Side-chain preferences of a minibinder modelled against a Rosaceae polyphenol oxidase

The starting design was a 74-residue minibinder that lay along an exposed strand of its target, a chloroplastic-like polyphenol oxidase from Rosaceae. Every structure and binding effect described here was predicted by computation, not measured.

Target sequence: MSETPPAFGESEAYAAAESTSKKVVELTEFPITMDSVISVTVPRPKKCRTKEEKEEEEEVLAIQGIEFVADELVKFDVHVNDDEDDLSRPDNSEFAGSFVYLPHRRKTVTTSLRLGITDLLDDLGADEDDSIKVTLVPKCVKRPVTIGKLKIEFLK

Starting binder sequence: GIPTEAQTEAMFERTIRLTREAMARAGVRDVDLDDPEIRRALYEIADQALRYKARMTIYVDEDGYVFVTLESAN

Co-folded model of the target and the binder:
């Protein structure tokens, strides 16, 4: 039977390269073009918040200055503490979010993505850490996509 | 868990419908939801929403640009 969905299997070469190699960067290198899997350590403003503080304000990973030409689809995923060597959590849910832009016109888009991560960090056992590792995984990026800045902030 | 093909197909159809509705509310008519590349991306994000139990947001910004995002709801 050779009638498997062809489009998803045909991107395997991209997925394999993206899943096996990462470019580790520093926050000072931003703005940066996401032309490979990118990993960066991002400091947290405060760790070990009380239950009341966590209920009052959400901890948010802010991915700002996402800039691209609007005539092509853009898709990338965001992971937190994506460490294949951490055997204590072999199937952990490090997935933080995904971004998809649906193309319609030739213009440059500048936008942002904000991801609430309070519960995710608790589930990952990372609430006691001063920082987290953020990994950006391009899934469909045919033209340059620039990421201006990453930071963690608290929002009411 | 890993969603079944039937579950992903159902979520995909819901994602298409909701995207079309969001576009209609915003007066956006020039994104082709029949485009195979767009459908493939929406199929994948629908699968991810189920696999990661993530909250999906479909929105059109003030300039008419259409986005679909997932946020972990763990």
């Amino acid at each position: 039977m050779s009638e498997t969905p062809p489009a998803f299997g045909e991107s395997e070469a991209y997925a394999a390269a993206e899943s096996t190699s990462k470019k580790v960067v520093e926050l000072t290198e931003f703005p940066i073009t996401m032309d490979s899997v990118i990993s960066v350590t991002v400091p947290r403003p405060k760790k070990c918040r009380t239950k009341e503080e966590k209920e009052e304000e959400e901890e948010v990973l802010a991915i700002q200055g996402i800039e691209f030409v609007a005539d092509e689809l853009v898709k990338f995923d965001v992971h937190v503490n994506d460490d294949e060597d951490d055997l204590s959590r072999p199937d952990n849910s490090e997935f933080a979010g995904s971004f998809v832009y649906l193309p319609h016109r030739r213009k440059t888009v500048t936008t942002s993505l904000r991801l609430g991560i309070t519960d995710l960090l608790d589930d990952l056992g990372a609430d006691e850490d001063d920082s987290i590792k953020v990994t950006l995984v391009p899934k469909c990026v045919k033209r340059p996509v620039t990421i201006g800045k990453l930071k963690i902030e608290f929002l009411k | 868990g890993i969603p079944t093909e039937a579950q992903t197909e159902a979520m995909f159809e819901r994602t298409i419908r909701l995207t079309r509705e969001a576009m209609a509310r915003a007066g956006v008519r020039d994104v082709d939801l029949d485009d195979p590349e767009i459908r493939r991306a929406l199929y994948e994000i629908a699968d991810q929403a189920l696999r990661y139990k993530a909250r999906m947001t479909i929105y059109v910004d003030e300039d008419g640009y259409v986005f679909v995002t997932l946020e972990s709801a763990n």

The binder's second strand extended a target sheet, with Val66, Val68, Leu70 and Ser72 forming backbone hydrogen bonds to target Leu102, Val100, Ser98 and Ala96, respectively. On one face of this pairing, the binder's second helix covered target Leu73, Lys75, Phe95 and Val100. On the other, its strand side chains met target Phe99, Tyr101 and Leu113. A binder loop rested against target His104. Each variant was made from, and compared with, the best design so far, called the reference.

The first variant combined alanine 41 to asparagine with leucine 70 to tyrosine, and predicted binding was greatly reduced. In the second helix, Asn41 gained a hydrogen bond to target Lys75. On the strand, Tyr70 kept its backbone pairing but lost leucine's packing against target Phe95 and Ser98. The ring may have fitted poorly, although the cost of enclosing a polar asparagine could also have contributed.

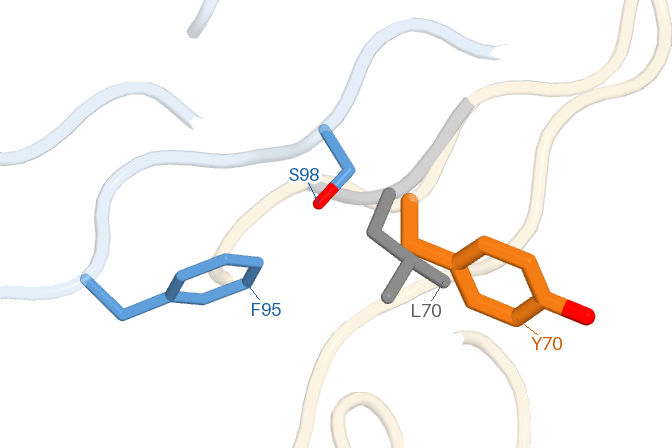
Leucine 70 to tyrosine beside target Phe95 and Ser98, with the old side chain in gray, the new in orange and target residues in blue. The close-ups each come from a single predicted structure, whose polar contacts are dashed; the text counts only contacts that most of the models share.

Alanine 41 to aspartate with glutamate 44 to tyrosine also greatly reduced predicted binding. Asp41 still touched target Leu73, and Tyr44 leaned on target Lys75, but neighbouring helix residues lost contact with target Leu73, Ser98 and Leu102. A carboxylate is costly to strip of water beside a leucine, which offered a plausible explanation, though the tyrosine was not tested separately.

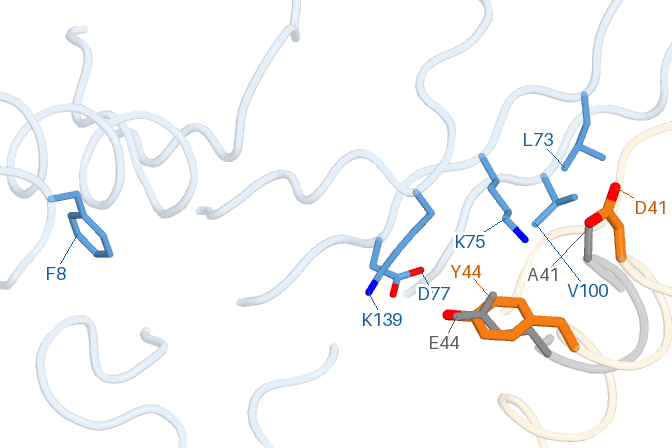
Alanine 41 to aspartate and glutamate 44 to tyrosine, near target Leu73, Lys75 and Val100.

With glutamate 44 to aspartate alone, predicted binding was essentially unchanged. Both acids only grazed target Lys75, so shortening the side chain apparently gave up little.

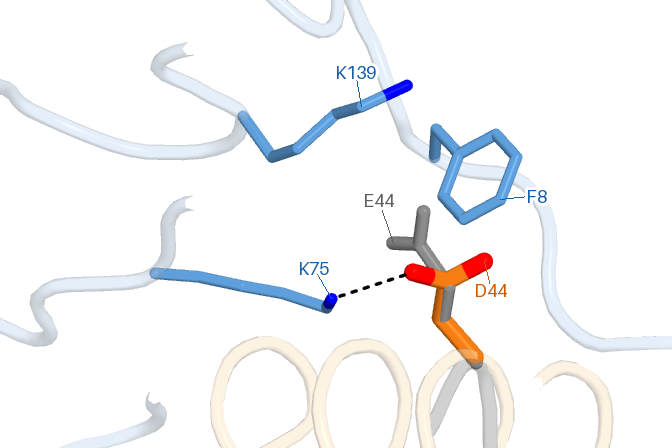
Glutamate 44 to aspartate, with target Phe8, Lys75 and Lys139.

A variant carrying tyrosine 52 to alanine, phenylalanine 67 to leucine, threonine 69 to asparagine and serine 72 to methionine showed reduced predicted binding. Ala52 and Asn69 kept their predecessors' partners, while Leu67 no longer reached target Thr111. Met72 still touched target Ala96 but lost the backbone hydrogen bond to it. Fraying at that end of the strand pairing was one possible cause, but no single mutation could be blamed.

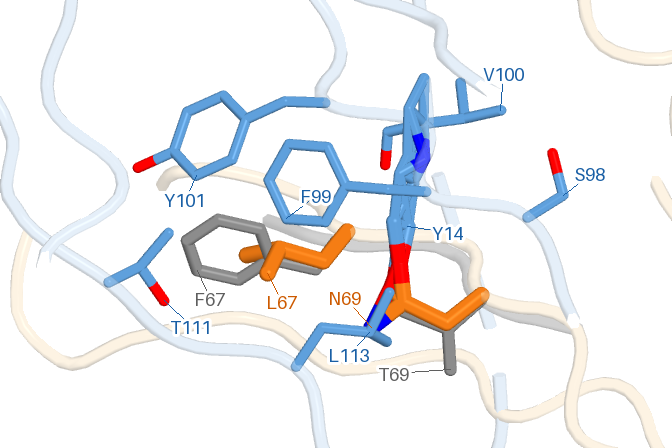
Phenylalanine 67 to leucine and threonine 69 to asparagine, with target Phe99, Tyr101, Thr111 and Leu113.

Tyrosine 52 to phenylalanine left predicted binding about the same. The ring, at the end of the second helix, stayed against target Phe95 and also met Asn92, suggesting that the hydroxyl was dispensable.

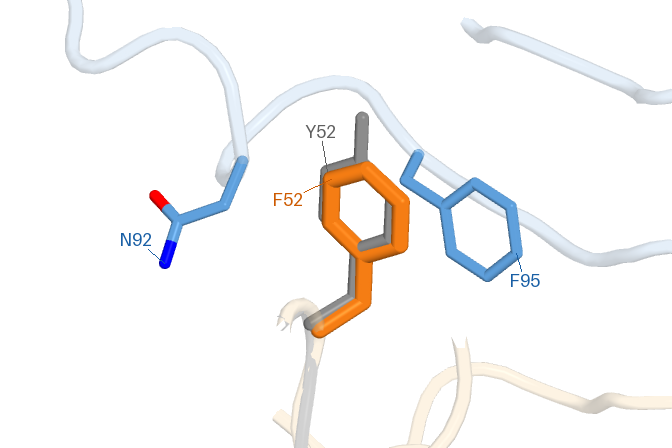
Tyrosine 52 to phenylalanine, beside target Asn92 and Phe95.

Isoleucine 45 to leucine together with valine 68 to isoleucine improved predicted binding, and this variant became the reference. From the helix, Leu45 kept contact with target Val100 and exchanged Ser98 for Lys75. On the strand, Ile68 preserved the backbone bond to target Val100. The reshaped hydrophobic pair may have filled the space between helix, strand and target more snugly. However, binder Ile38 and Leu42 lost contact with target Leu102, so the contacts did not clearly account for the gain.

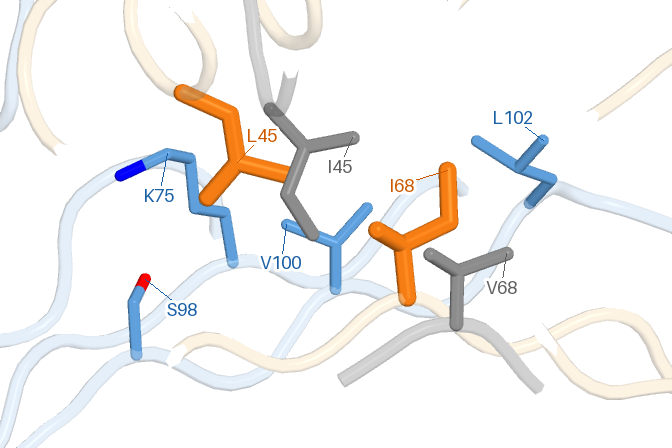
Isoleucine 45 to leucine and valine 68 to isoleucine, with target Lys75, Ser98, Val100 and Leu102.

On this new reference, arginine 51 to tyrosine made no appreciable difference to predicted binding. The arginine had no lasting target contact and the tyrosine merely brushed target Asn92, as expected of a helix position at the rim of the interface.

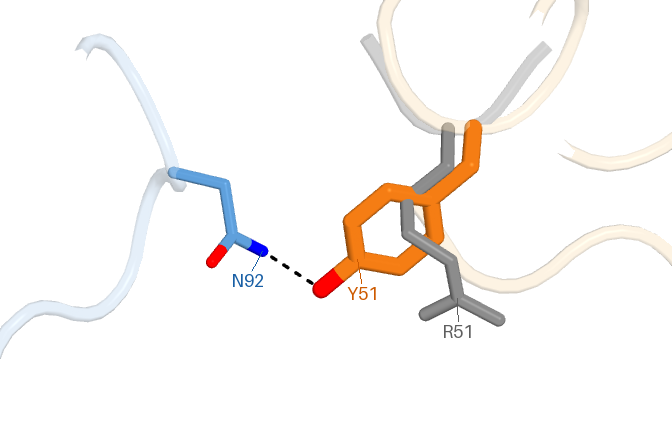
Arginine 51 to tyrosine, near target Asn92.

When tyrosine 43 to threonine, lysine 53 to glutamate, alanine 54 to serine and leucine 70 to glutamine were combined, predicted binding was reduced. The first three positions had little or no contact with the target. Gln70 retained leucine's contacts and added a hydrogen bond to target Ser98, while binder Phe67 and Thr69 drew away from target Phe99. The new bond may not have repaid the burial of an amide beside target Phe95, although the other mutations could have disturbed the binder's own fold.

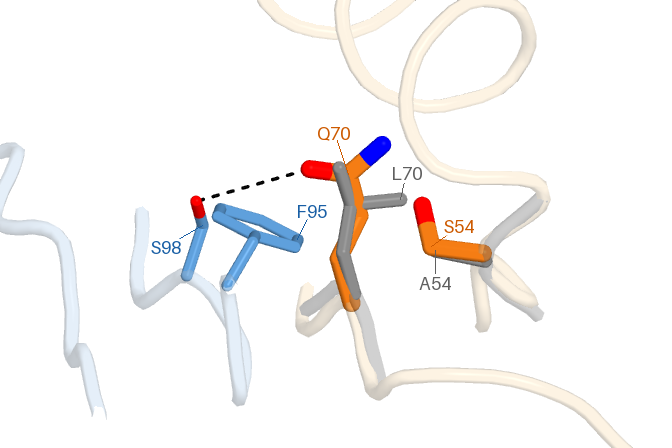
Leucine 70 to glutamine and alanine 54 to serine, with target Phe95 and Ser98.

The next variant reverted leucine 45 to isoleucine and added tyrosine 52 to glutamine, phenylalanine 67 to serine and glutamate 71 to leucine; predicted binding held steady. Ser67 kept only target Tyr101 from the broad patch the ring had covered, and Leu71 lost the hydrogen bond to the backbone of target Gly116. Meanwhile, Gln52 hydrogen-bonded to target Asn92, and binder Asp63 formed a salt bridge with target Lys107. Either gains offset losses, or Phe67 mattered less than its footprint implied.

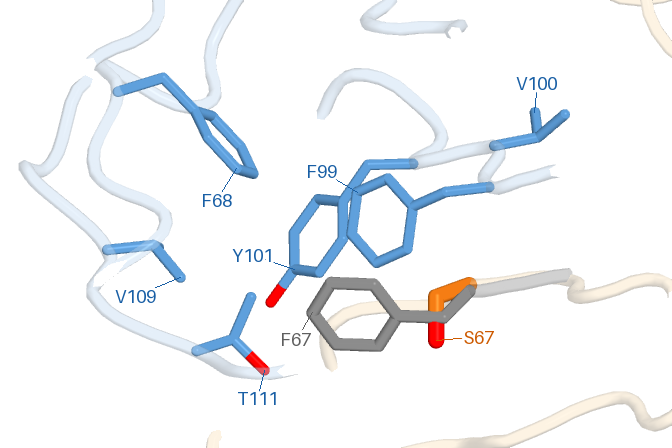
Phenylalanine 67 to serine, with target Phe99, Tyr101, Val109 and Thr111.

Aspartate 63 to serine with glycine 64 to serine likewise left predicted binding unchanged. At this entry to the second strand, position 63 had no steady target partner before or after, and position 64 only skimmed target His104.

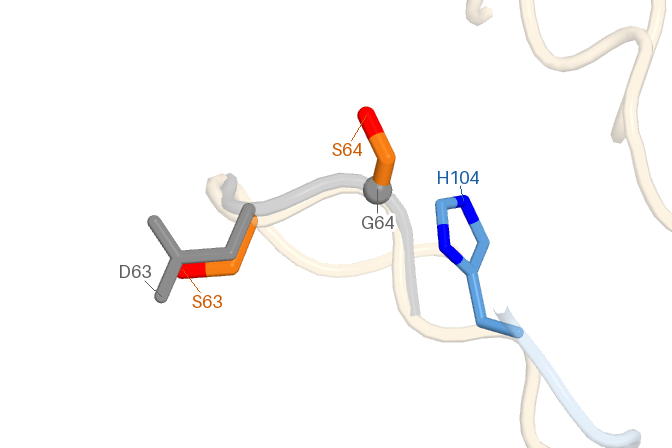
Aspartate 63 to serine and glycine 64 to serine, near target His104.

Glutamate 44 to aspartate was then tried on the current reference, again without a clear effect on predicted binding. Here Glu44 had rested on target Lys75 and formed a salt bridge with Lys139, but it also lay near the like-charged Asp77. The shorter acid gave up both attraction and repulsion, which may have roughly cancelled.

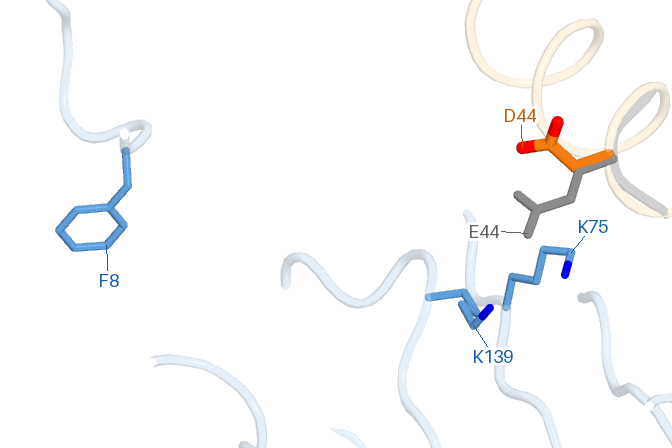
Glutamate 44 to aspartate, beside target Lys75 and Lys139.

After glycine 1 to alanine, predicted binding stayed level. Neither residue at the binder's amino terminus made a persistent contact with the target.

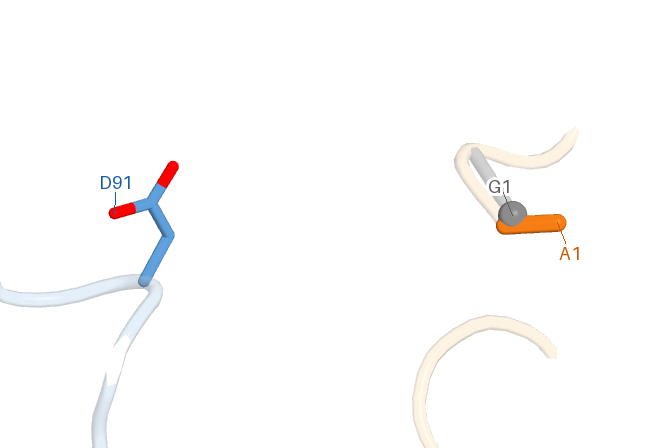
Glycine 1 to alanine, with target Asp91.

Methionine 23 to leucine improved predicted binding and was carried forward in the reference. Neither side chain, in the first helix, touched the target consistently, and binder Thr69 lost its contact with target Phe99, so the interface did not explain the result. Leucine is less flexible than methionine and suits helices, and it may have steadied the binder itself.

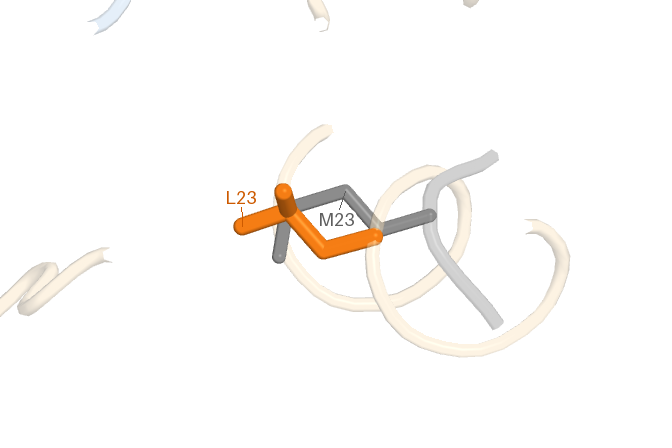
Methionine 23 to leucine, with no target residue close enough to be drawn.

Isoleucine 38 to valine with alanine 41 to valine produced no real change in predicted binding. Val38 kept target Pro103 and added Leu73, while Val41 reached beyond Leu73 to target Lys75, Val100 and Cys140. The site thus seemed to have room for a small branched hydrophobe, although the extra contacts brought no net benefit in this pairing.

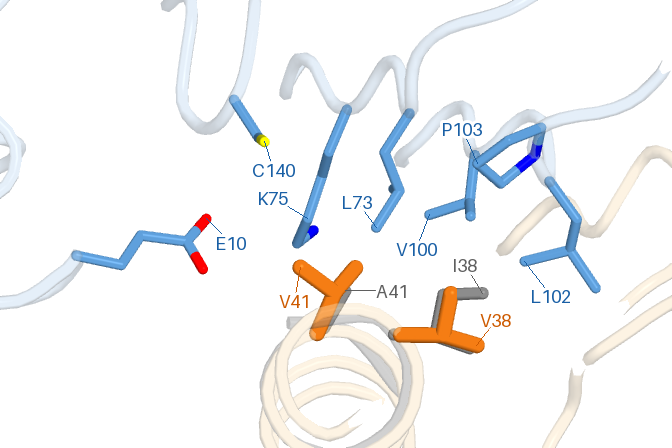
Isoleucine 38 to valine and alanine 41 to valine, with target Leu73, Lys75, Val100, Pro103 and Cys140.

Valine 28 to asparagine, alanine 41 to valine, glutamine 48 to glutamate and tyrosine 65 to asparagine together improved predicted binding, and all four entered the reference. Where Val28 had simply rested against target His104, Asn28 hydrogen-bonded to it and to the backbone of Pro103. Nearby, binder Leu23 now reached target Leu102. Val41 again spread across target Leu73, Lys75 and Val100.

Further along the helix, Glu48 exchanged hydrogen bonds to target Lys75 and Asp77 for a salt bridge with Lys75 and contact with Phe95, at the price of lying near Asp77's negative charge. On the strand, Asn65 surrendered most of tyrosine's broad packing but hydrogen-bonded to target Tyr101. Better-matched polar contacts may have outweighed the lost surface, though the gain belonged to the set as a whole.

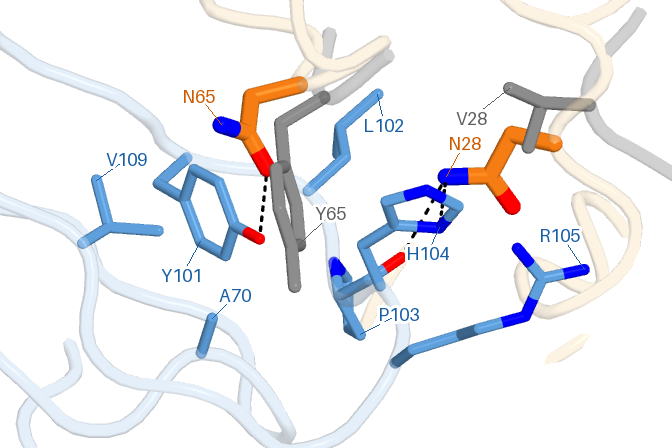
Valine 28 to asparagine and tyrosine 65 to asparagine, with target Tyr101, Pro103 and His104.

With valine 31 to leucine and isoleucine 68 to leucine, predicted binding was comparable to that of the new reference. Leu31 kept the loop's contacts with target Leu102 and Pro103, and Leu68 added side-chain packing against target Val100 and Leu102. Binder Asp30, however, let go of target His104, perhaps offsetting that gain.

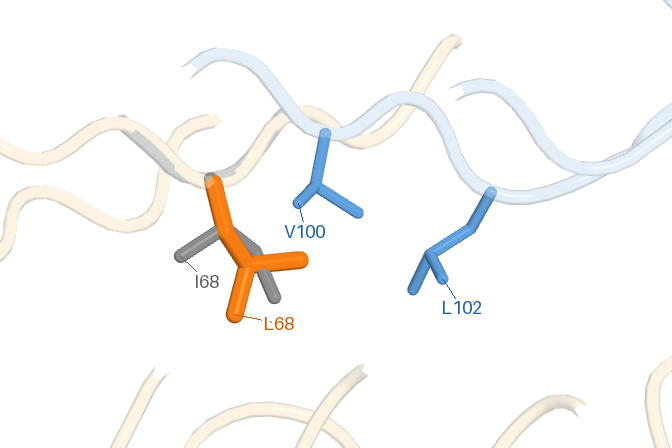
Isoleucine 68 to leucine, beside target Val100 and Leu102.

Returning glutamate 48 to glutamine, alongside glutamate 71 to valine, left predicted binding much as it was. Gln48 recovered its hydrogen bonds to target Lys75 and Asp77, while Val71 stayed on target Leu115 without bonding to Gly116. This suggested that the charge at position 48 had not been essential to the earlier improvement.

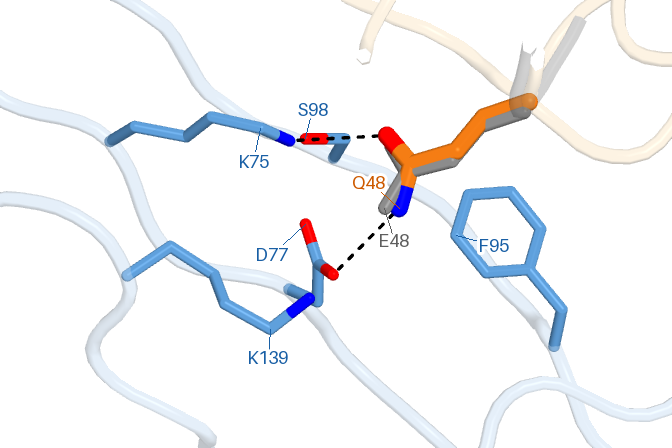
Glutamate 48 to glutamine, with target Lys75, Asp77 and Phe95.

A variant combining glutamate 37 to methionine, phenylalanine 67 to glutamate, glutamate 71 to asparagine and serine 72 to isoleucine was also unchanged in predicted binding. Met37 traded contact with target Leu73 and a salt bridge to Lys142 for packing against Cys140. Glu67 still lay across target Phe99 and Tyr101 and hydrogen-bonded to Thr111, while Asn71 bonded to the target backbone at Arg114 and Gly116. Ile72 reached target Leu120 and, unlike the earlier methionine, preserved the backbone bond to Ala96, consistent with isoleucine's preference for strands.

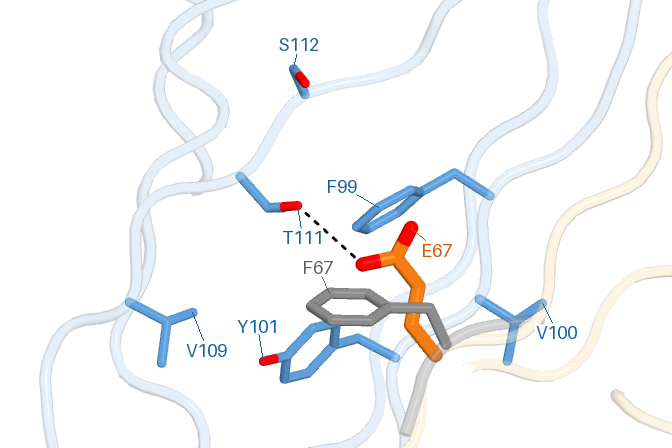
Phenylalanine 67 to glutamate, with target Phe99, Tyr101 and Thr111.

The best design overall therefore carried Leu23, Asn28, Val41, Leu45, Glu48, Asn65 and Ile68 in place of the starting residues. Its predicted binding was greatly improved over the start, and its interface was modelled with confidence.

Final binder sequence: GIPTEAQTEAMFERTIRLTREALARAGNRDVDLDDPEIRRVLYELADEALRYKARMTIYVDEDGNVFITLESAN

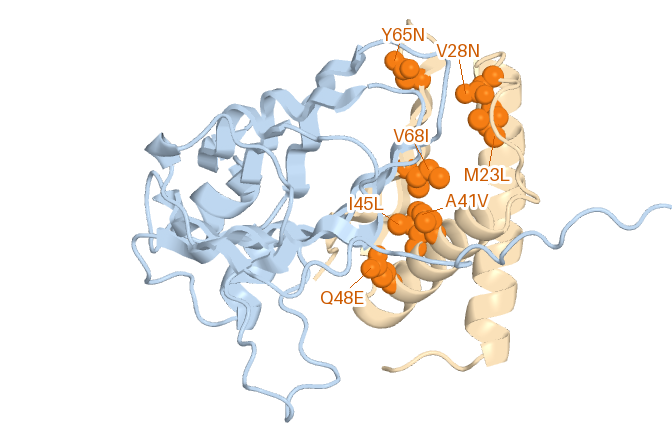
The whole final complex, with the target in pale blue, the binder in pale orange and side chains that differ from the start as orange spheres.

Taken together, the predictions favored a binder whose positions 66, 68, 70 and 72 paired with the target backbone from Leu102 to Ala96, supported by moderately sized aliphatic side chains. These were alanine or valine at 41 against target Leu73, leucine at 45 with isoleucine or leucine at 68 around target Val100, and leucine at 70 beside target Phe95. Leucine at 23 was the only mutation to improve predicted binding on its own. Around this centre, the favored design supplied polar partners: asparagine at 28 for target Pro103 and His104, asparagine at 65 for target Tyr101, and glutamate at 48 for target Lys75, where glutamine also served.

Binder positions 52, 67 and 71 accepted varied chemistry, and added contacts alone did not ensure a gain. The predictions argued against asparagine or aspartate at 41, tyrosine or glutamine at 70, and changes that loosened the backbone pairing at 72, although each of these cautions rested on variants carrying more than one mutation.